# Side-chain replacements in an antibody Fv modelled against a Brevundimonas DUF4262 protein

The target is a DUF4262 domain-containing protein from Brevundimonas sp., and the sequence used may be just one of its domains. Its site spans helices, strands and loops, mixing aromatic and aliphatic side chains with polar and charged ones.

Target sequence: MQQAETAYEQKILDGVVEHGWWCTSVHDPRGDAPAFAYSIGFTHTLGQPEFIIFGLPGQLMHGVLWNVFRALKAGKRPEDGQRWSGLLDDYDCEIRRVHPSNVTPEYLNSAIWFHGAPEGQAQPLAVYQIVWPSLDNQFPWDDACPQSVRDAQPPLYLAAAH

Starting antibody Fv: VH: QVQLVQSGAELKKPGASVKLSCKASGYNFLDDEISWVKQATGQGLEWIGEIDIYFRQRYYNEKFKGRATLTADKSTSTAYMELRSLRSEDSAVYFCARTEQERYGMIWGTGTTVTVSS VL: DIQMTQSPSSLSASVGDRVTITCKASDHLFDSLAWYQQKPGQAPRLLISGAGNLDTGVPSRFSGSGTGKDYTLTISSLQPEDFATYYCQQNDDFVITFGGGTKVEIK

Modelled complex:
Amino acid sequence: MQQAETAYEQKILDGVVEHGWWCTSVHDPRGDAPAFAYSIGFTHTLGQPEFIIFGLPGQLMHGVLWNVFRALKAGKRPEDGQRWSGLLDDYDCEIRRVHPSNVTPEYLNSAIWFHGAPEGQAQPLAVYQIVWPSLDNQFPWDDACPQSVRDAQPPLYLAAAH
Amino acid sequence: QVQLVQSGAELKKPGASVKLSCKASGYNFLDDEISWVKQATGQGLEWIGEIDIYFRQRYYNEKFKGRATLTADKSTSTAYMELRSLRSEDSAVYFCARTEQERYGMIWGTGTTVTVSS
Amino acid sequence: DIQMTQSPSSLSASVGDRVTITCKASDHLFDSLAWYQQKPGQAPRLLISGAGNLDTGVPSRFSGSGTGKDYTLTISSLQPEDFATYYCQQNDDFVITFGGGTKVEIK
Repeated sequence: MQQAETAYEQKILDGVVEHGWWCTSVHDPRGDAPAFAYSIGFTHTLGQPEFIIFGLPGQLMHGVLWNVFRALKAGKRPEDGQRWSGLLDDYDCEIRRVHPSNVTPEYLNSAIWFHGAPEGQAQPLAVYQIVWPSLDNQFPWDDACPQSVRDAQPPLYLAAAH
Repeated sequence: QVQLVQSGAELKKPGASVKLSCKASGYNFLDDEISWVKQATGQGLEWIGEIDIYFRQRYYNEKFKGRATLTADKSTSTAYMELRSLRSEDSAVYFCARTEQERYGMIWGTGTTVTVSS
Repeated sequence: DIQMTQSPSSLSASVGDRVTITCKASDHLFDSLAWYQQKPGQAPRLLISGAGNLDTGVPSRFSGSGTGKDYTLTISSLQPEDFATYYCQQNDDFVITFGGGTKVEIK
């Protein structure tokens, strides 16, 4: 594992040792961008990708990531476009592979740090986005999906718009 | 500034039910998680459960599972906690609280006193 | 469920004293620890969230520290309005638990 240079980095390392992972939550204090949370240490502990989720209350996002951890530990393997039950009661989520152009410090700073120096790595950090539906089970790519549900979930599975 | 205004005091007989309300104001209620907490006179804080308002994900303390029901009305920005089969041990102040999105601290409502006596 | 052991259950102190209250978790926390102050007949008031983040409007004499299983609330110089009961609270994996409380009384 990496060596910590800050107190927060040390908390991440300790959490991965004790729980198998750590959860980083990010919010915009101005409220202009959706809040999000992502896992750190699924790669180390489970040999599995990290996961990111947007736009729900922080406690719920943390609990969904716990549900992902348990599913991966039980042997579930993510593939792009899979529908997963058990993350939210009564709703399936779709997991989508995060496009490499969005694996950046803007979204995944501490996970990138934990994974190690990308400059010397042959394999980039693999990440999946957890996409949740509207109350009528409409996903952001469905015509009937409310705009508020789309706006809450930046589509990191698409190439960054530059 | 978030405010949670709770319904007024309740006097109930054993075996009855009570439904308490908690009205949120001044923000987007759909982004919230609302907890309910019991405090009997001179006692500590005991968590009952929590509801996520949008997806209505409900989580209960096992002690209250089967007797407590958490619901919400999005149109009125109001959360509810119903407690059934009341006993004298249920006499307490019941708080609702909003859980902060970032660091999970609670911002507490005004509390509702429930008295259960024969 | 993670249990929170809070100590002491009560203490007596004078205005100006430094007061330290501890909470020990039965398992390592994700830094989701909060501290509350409660006066008789009132709702609890949030003091600290995320183990060490002072809530808006809370006096700077309050501070929180700790990581892992061991957490501390400190009042650097006790004031007359600080005589109250204090609670810690953890939140992990959809479960919330409180410490048993610490009553701070005038000596």

Antibody residues are labelled VH or VL and numbered sequentially along each chain; residues without a chain label belong to the target. All structures, and the effect of every sequence change, are inferred from computation rather than measured. Each candidate is built from and compared with the working design, the best obtained up to that point.

## 1. VL Phe94Val

In CDR-L3, VL Phe94 rests against Leu60 and Gly63 on a target helix. The first candidate replaces it with valine.

Predicted affinity falls sharply, and the replacement is dropped. No reliable binding arrangement emerges. Glycine leaves an exposed patch of helix that a flat ring can cover, and valine is probably too short to reach it.

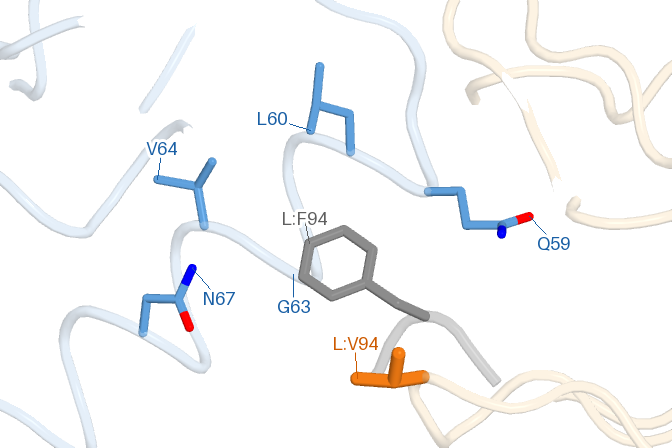
VL Phe94Val is overlaid on the earlier complex near Leu60 and Gly63, with the old side chain gray, the new one orange and target residues blue. Throughout, dashed lines are the polar contacts of just the one model drawn; the description keeps to bonds found in a majority of the models.

## 2. VL Ser32Tyr

VL Ser32, in CDR-L1, makes no consistent contact with the target. Here it becomes tyrosine.

Predicted affinity rises, and this candidate becomes the working design. The tyrosine hydrogen-bonds to Ser25 and lies against His62, while the framework residue VL Thr67 gains contact with Lys11. The longer side chain appears to bridge a gap that serine cannot, supplying both a ring surface and a polar tip.

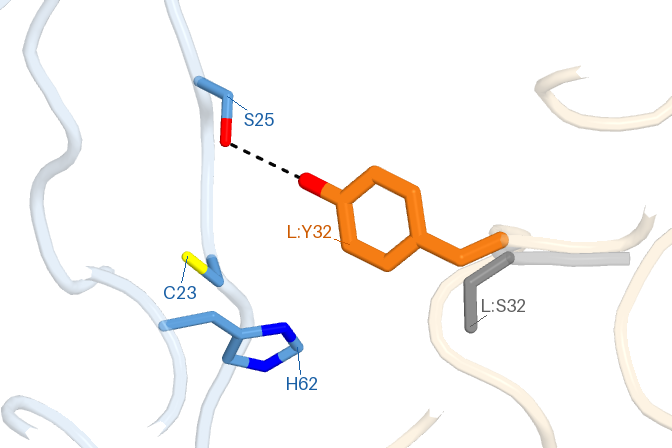
VL Ser32Tyr is shown with Cys23, Ser25 and His62.

## 3. VL Asp92Tyr

Tyrosine replaces VL Asp92, a CDR-L3 residue that hydrogen-bonds to Trp66.

The predicted effect is strongly negative, so the aspartate stays. The variant cannot be placed on the target with confidence. A compact carboxylate is a good acceptor for the tryptophan ring NH, whereas tyrosine may both forfeit that bond and crowd its neighbours.

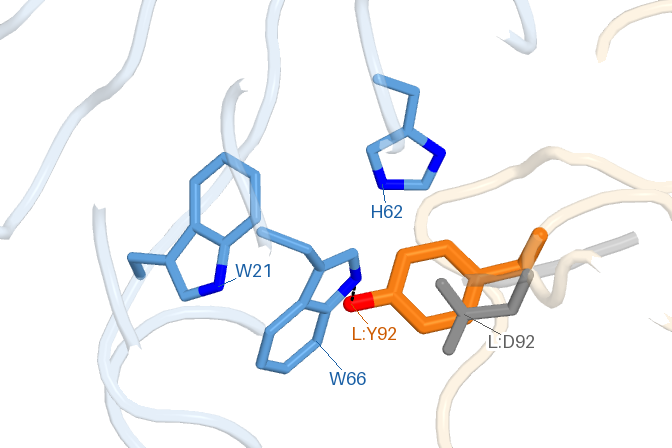
VL Asp92Tyr is drawn beside Trp21, His62 and Trp66.

## 4. VH Asp31Arg and VH Thr99Glu

This candidate pairs VH Asp31Arg in CDR-H1 with VH Thr99Glu in CDR-H3. The aspartate only grazes Pro57, while the threonine contacts and hydrogen-bonds to Gln59.

Together they raise predicted affinity, and both enter the working design. VH Arg31 still only grazes Pro57, and VH Glu99 merely brushes Gly58 and Gln59. Elsewhere, VH Glu33 loses contact with Gln59, and VL Asp27 no longer lies close to the like-charged Glu18. Relief of that repulsion may help, but the contacts offer no clear explanation, and neither replacement can be credited alone.

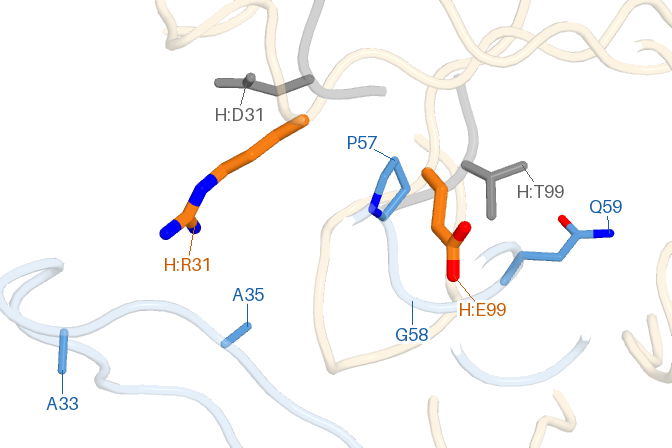
VH Asp31Arg and VH Thr99Glu appear with Pro57, Gly58 and Gln59.

## 5. VL Phe30Gly

VL Phe30, in CDR-L1, sits in a pocket lined by His19, Trp21, Trp22, Cys23, His62 and Trp66. Glycine removes its side chain altogether.

A steep fall in predicted affinity follows, and phenylalanine is retained. No dependable complex is obtained. The likely cause is an emptied aromatic pocket, perhaps compounded by the flexibility glycine adds to the loop.

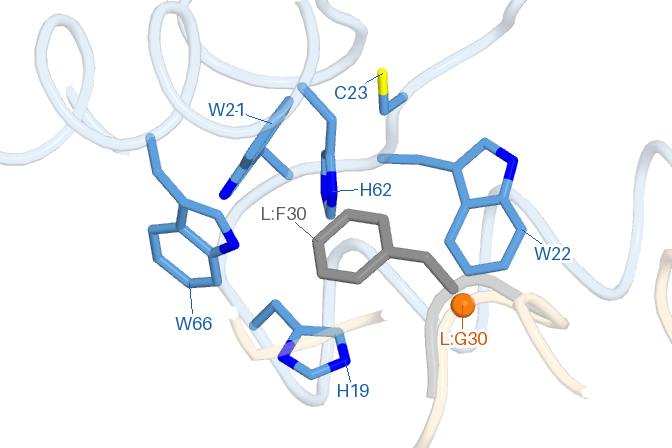
VL Phe30Gly is superimposed on the earlier complex among His19, Trp21, Trp22, Cys23, His62 and Trp66.

## 6. VH Phe55Val and VL Phe30Val

Valine replaces both VH Phe55 and VL Phe30. The former, in CDR-H2, nestles among Leu56, Leu88, Tyr91, Trp132 and Leu135; the latter fills the pocket around Trp21 and His62.

Predicted affinity falls far below that of the working design, and neither replacement is kept. The modelled placement becomes unreliable. Valine is hydrophobic but probably underfills these sites. Since VL position 30 is already known to be sensitive in the predictions, the pair does not establish a separate cost for VH Phe55Val.

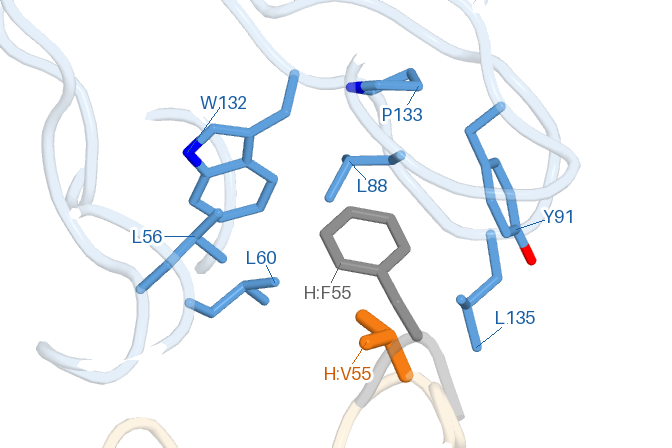
VH Phe55Val is overlaid on the earlier complex with Leu56, Leu88, Tyr91, Trp132 and Leu135.

## 7. VH Gln57His and VL Asp31Thr

VH Gln57, in CDR-H2, touches Leu60, Leu88 and Asp89 and hydrogen-bonds to the Asp89 backbone. VL Asp31, in CDR-L1, contacts Trp22 and forms a salt bridge with Lys11. They become histidine and threonine, respectively.

The pair has a large negative predicted effect and is discarded. Histidine preserves the glutamine's contacts, but threonine makes no lasting contact, and the antibody settles in a different position. VL His28 loses its contact with Glu18 and its backbone bond to His19, and VH Glu102 trades His27 for Gly31. VH Phe55 and VH Tyr59 newly touch Leu60 and Gln59, respectively. Losing the salt bridge plausibly loosens CDR-L1, although the histidine may also contribute.

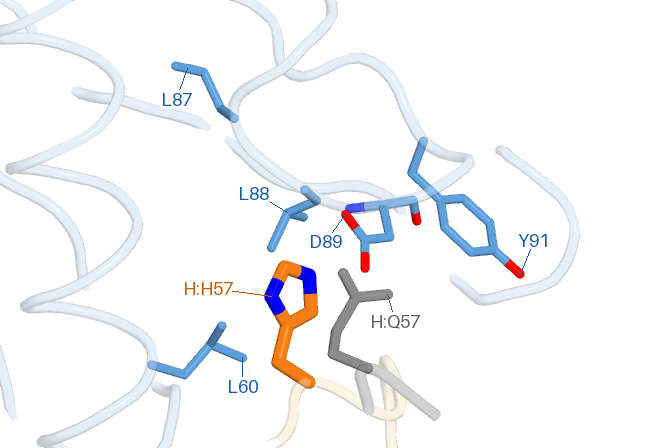
VH Gln57His is shown against Leu60, Leu88 and Asp89.

## 8. VL His28Leu and VL Tyr32Asn

Both replacements lie in CDR-L1. Leucine replaces VL His28, which contacts Asp14, Glu18 and His19 and bonds to His19 through its backbone. Asparagine replaces VL Tyr32, the partner of Ser25 and His62.

Predicted affinity falls, leaving the working design unchanged. Leucine keeps the backbone bond and the contacts with Asp14 and Glu18, but no longer rests against His19. Asparagine hardly reaches His62 and loses Ser25, which instead bonds to VH Arg103; VH Glu33 also regains Gln59. The missing tyrosine ring and a nonpolar residue beside acidic groups could each be responsible.

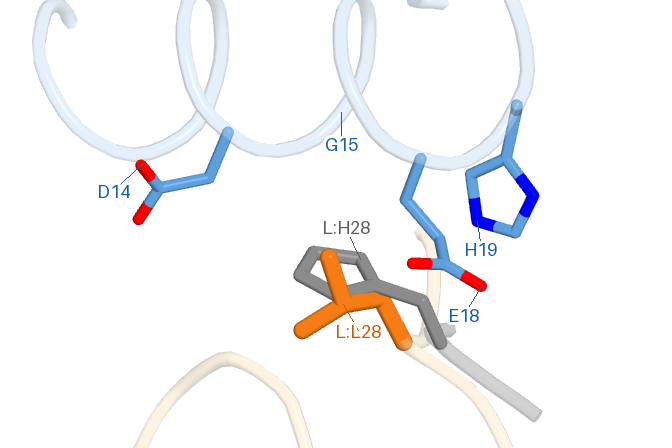
VL His28Leu is drawn with Asp14, Glu18 and His19.

## 9. VH Glu102Asp and VL Phe94Tyr

VH Glu102, which touches His27 from CDR-H3, is shortened to aspartate. VL Phe94, lying over Leu60 and Gly63, becomes tyrosine.

Predicted affinity is essentially unchanged, and the pair is not carried forward. Both positions keep their contacts, and the tyrosine adds a hydrogen bond to the Val64 backbone. Set beside the valine result, this suggests that the ring is what matters at VL position 94, though opposing effects of the two replacements cannot be excluded.

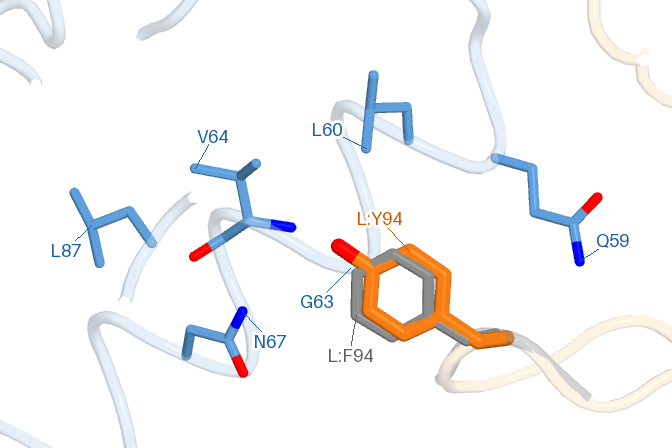
VL Phe94Tyr appears alongside Leu60, Gly63 and Val64.

## 10. VH Gln57Glu and VL Phe30Tyr

Glutamate replaces VH Gln57, which bonds to the Asp89 backbone and touches Leu60 and Leu88. Tyrosine replaces VL Phe30 in its aromatic pocket.

The predicted effect is severely negative, and both are rejected. No trustworthy arrangement is found for the complex. Glutamate lacks the amide hydrogen-bond donor and would bring a negative charge near Asp89, while the tyrosine hydroxyl may not fit the pocket. Either could account for the result.

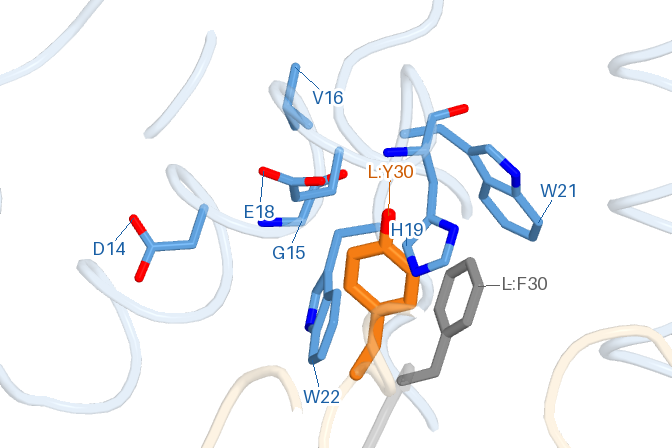
VL Phe30Tyr is superimposed on the earlier complex near His19, Trp21 and Trp22.

## 11. VL Ile96Val

VL Ile96, in CDR-L3, makes only glancing contact with Gln59. Valine shortens it by a methyl group.

The predicted effect is neutral, and isoleucine remains. Valine touches Gln59 just as lightly, and VH Glu33 regains contact with that residue. The deleted methyl group probably contributes little to the interface.

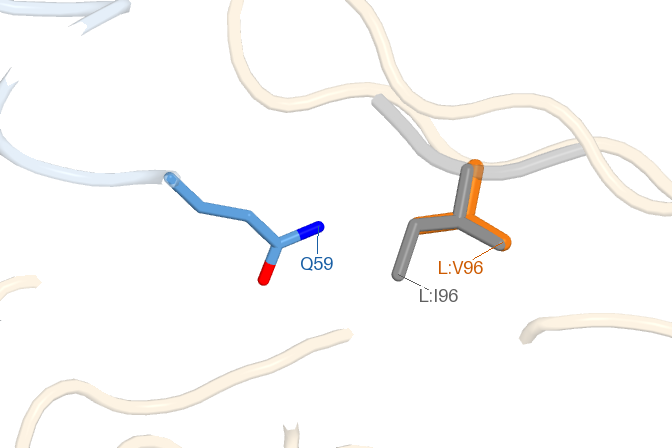
VL Ile96Val is shown next to Gln59.

## 12. VL Tyr32Asp and VL Asn91Leu

VL Tyr32, which engages Ser25 and His62, becomes aspartate. VL Asn91, which contacts and hydrogen-bonds to Gln59 from CDR-L3, becomes leucine.

With these replacements predicted affinity falls, and the working design stands. Aspartate hydrogen-bonds to His62 but gives up the ring contact and the bond to Ser25. Leucine still touches Gln59, as VH Glu33 now does, but its side chain cannot hydrogen-bond. Both losses are plausible causes, and this candidate does not separate them.

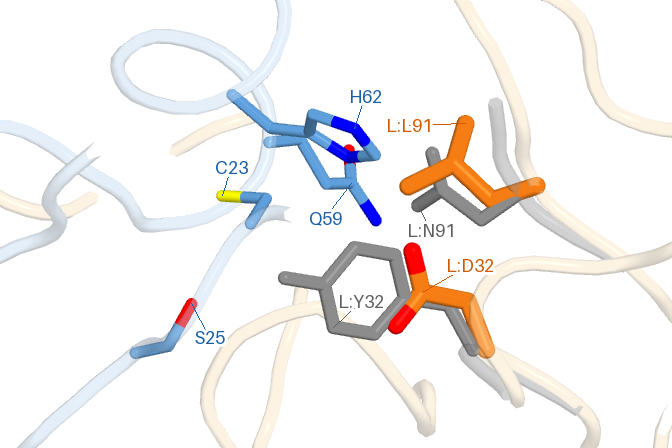
VL Tyr32Asp and VL Asn91Leu are drawn with Ser25, Gln59 and His62.

## 13. VH Glu33Leu

In the working design, VH Glu33 of CDR-H1 lies against Pro57. This candidate substitutes leucine.

The predicted effect is positive, and the leucine joins the working design. It contacts both Pro57 and Gln59, and VH Glu99 gains a hydrogen bond to the Gly58 backbone. A nonpolar side chain likely suits the proline surface better, and removing a nearby negative charge may let VH Glu99 settle against the target.

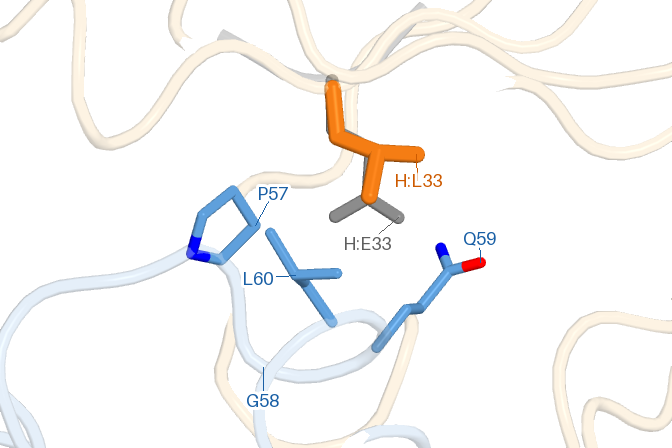
VH Glu33Leu appears with Pro57, Gly58, Gln59 and Leu60.

## 14. VH Tyr54Phe and VH Glu99Tyr

Phenylalanine replaces VH Tyr54, which lies against Trp132 and Leu135 in CDR-H2. Tyrosine replaces VH Glu99, which now hydrogen-bonds to the Gln59 side chain and the backbone of Gly58 and Gln59.

Predicted affinity falls, so neither is adopted. Phenylalanine retains the contacts of VH Tyr54, whereas VH Tyr99 touches Gln59 without any of the glutamate's hydrogen bonds. Their loss is the likelier cause, since a carboxylate suits the exposed backbone NH groups at the start of a helix, but the replacements are not tested apart.

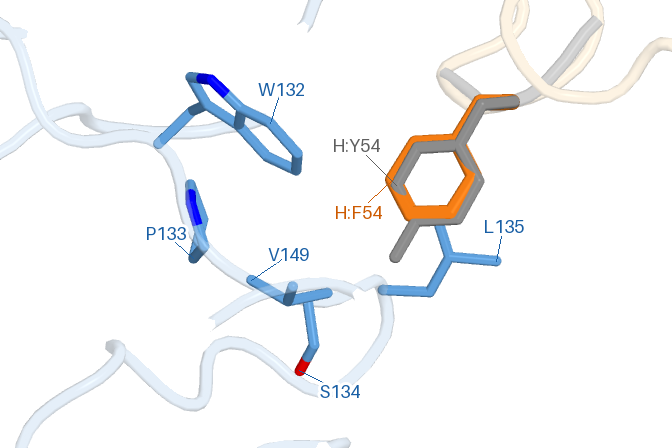
VH Tyr54Phe is shown beside Trp132, Pro133 and Leu135.

## 15. VL Phe30Ser

Serine replaces VL Phe30, the ring enclosed by His19, Trp21, Trp22, Cys23, His62 and Trp66.

Predicted affinity falls markedly, and the working design keeps phenylalanine. The variant yields no credible bound structure. As with glycine, the pocket is presumably left vacant, and a small hydroxyl group cannot stand in for the aromatic surface.

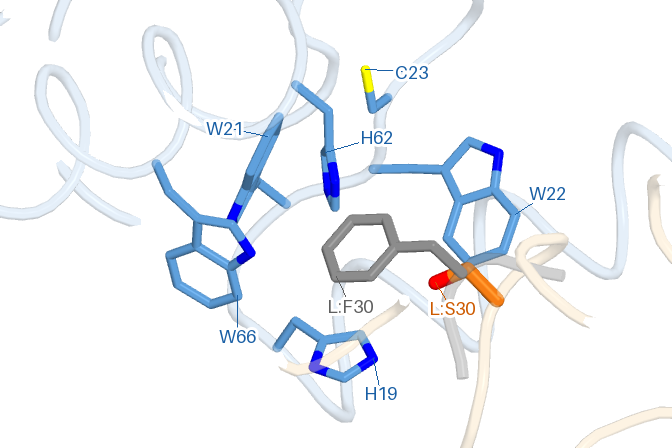
VL Phe30Ser is overlaid on the earlier complex with His19, Trp21, Trp22, Cys23, His62 and Trp66.

## The final design and what the target favors

The best design is candidate 13, carrying VH Asp31Arg, VH Glu33Leu, VH Thr99Glu and VL Ser32Tyr. Its predicted affinity is far above that of the starting antibody, and its interface is modelled with confidence.

Final sequence: VH: QVQLVQSGAELKKPGASVKLSCKASGYNFLRDLISWVKQATGQGLEWIGEIDIYFRQRYYNEKFKGRATLTADKSTSTAYMELRSLRSEDSAVYFCAREEQERYGMIWGTGTTVTVSS VL: DIQMTQSPSSLSASVGDRVTITCKASDHLFDYLAWYQQKPGQAPRLLISGAGNLDTGVPSRFSGSGTGKDYTLTISSLQPEDFATYYCQQNDDFVITFGGGTKVEIK

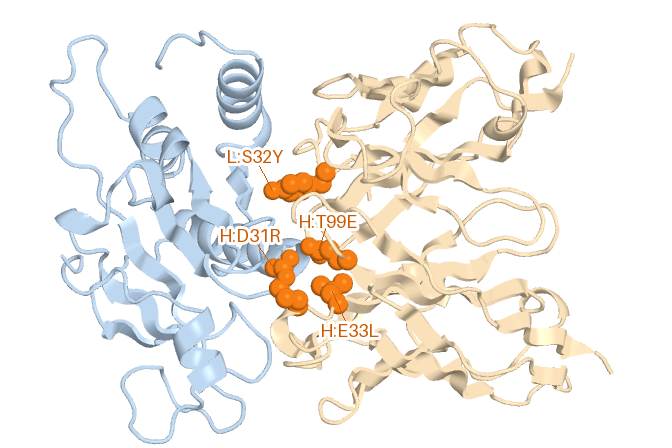
The whole final complex is shown with the target pale blue, the antibody pale orange and the side chains that differ from the start as orange spheres.

The predictions favor aromatic rings at the main contact points: phenylalanine at VL 30 in the pocket around Trp21, phenylalanine or tyrosine at VL 94 over Leu60 and Gly63, and tyrosine at VL 32 reaching Ser25 and His62. VH Tyr54 and VH Phe55 cover the hydrophobic patch around Trp132 and Leu135, although neither is varied alone. Beside Pro57, leucine is preferred to glutamate at VH 33.

Around these, the predictions favor well-matched polar partners, most directly VL Asp92 for Trp66. Paired replacements also support keeping VH Glu99 and VL Asn91 for the region around Gln59, VL Asp31 for Lys11, and, more tentatively, VH Gln57 for the Asp89 backbone. The changes to avoid are shrinking the contacting rings, putting a bulky ring in place of VL Asp92, and giving up a salt bridge or hydrogen bond for a side chain that cannot make it.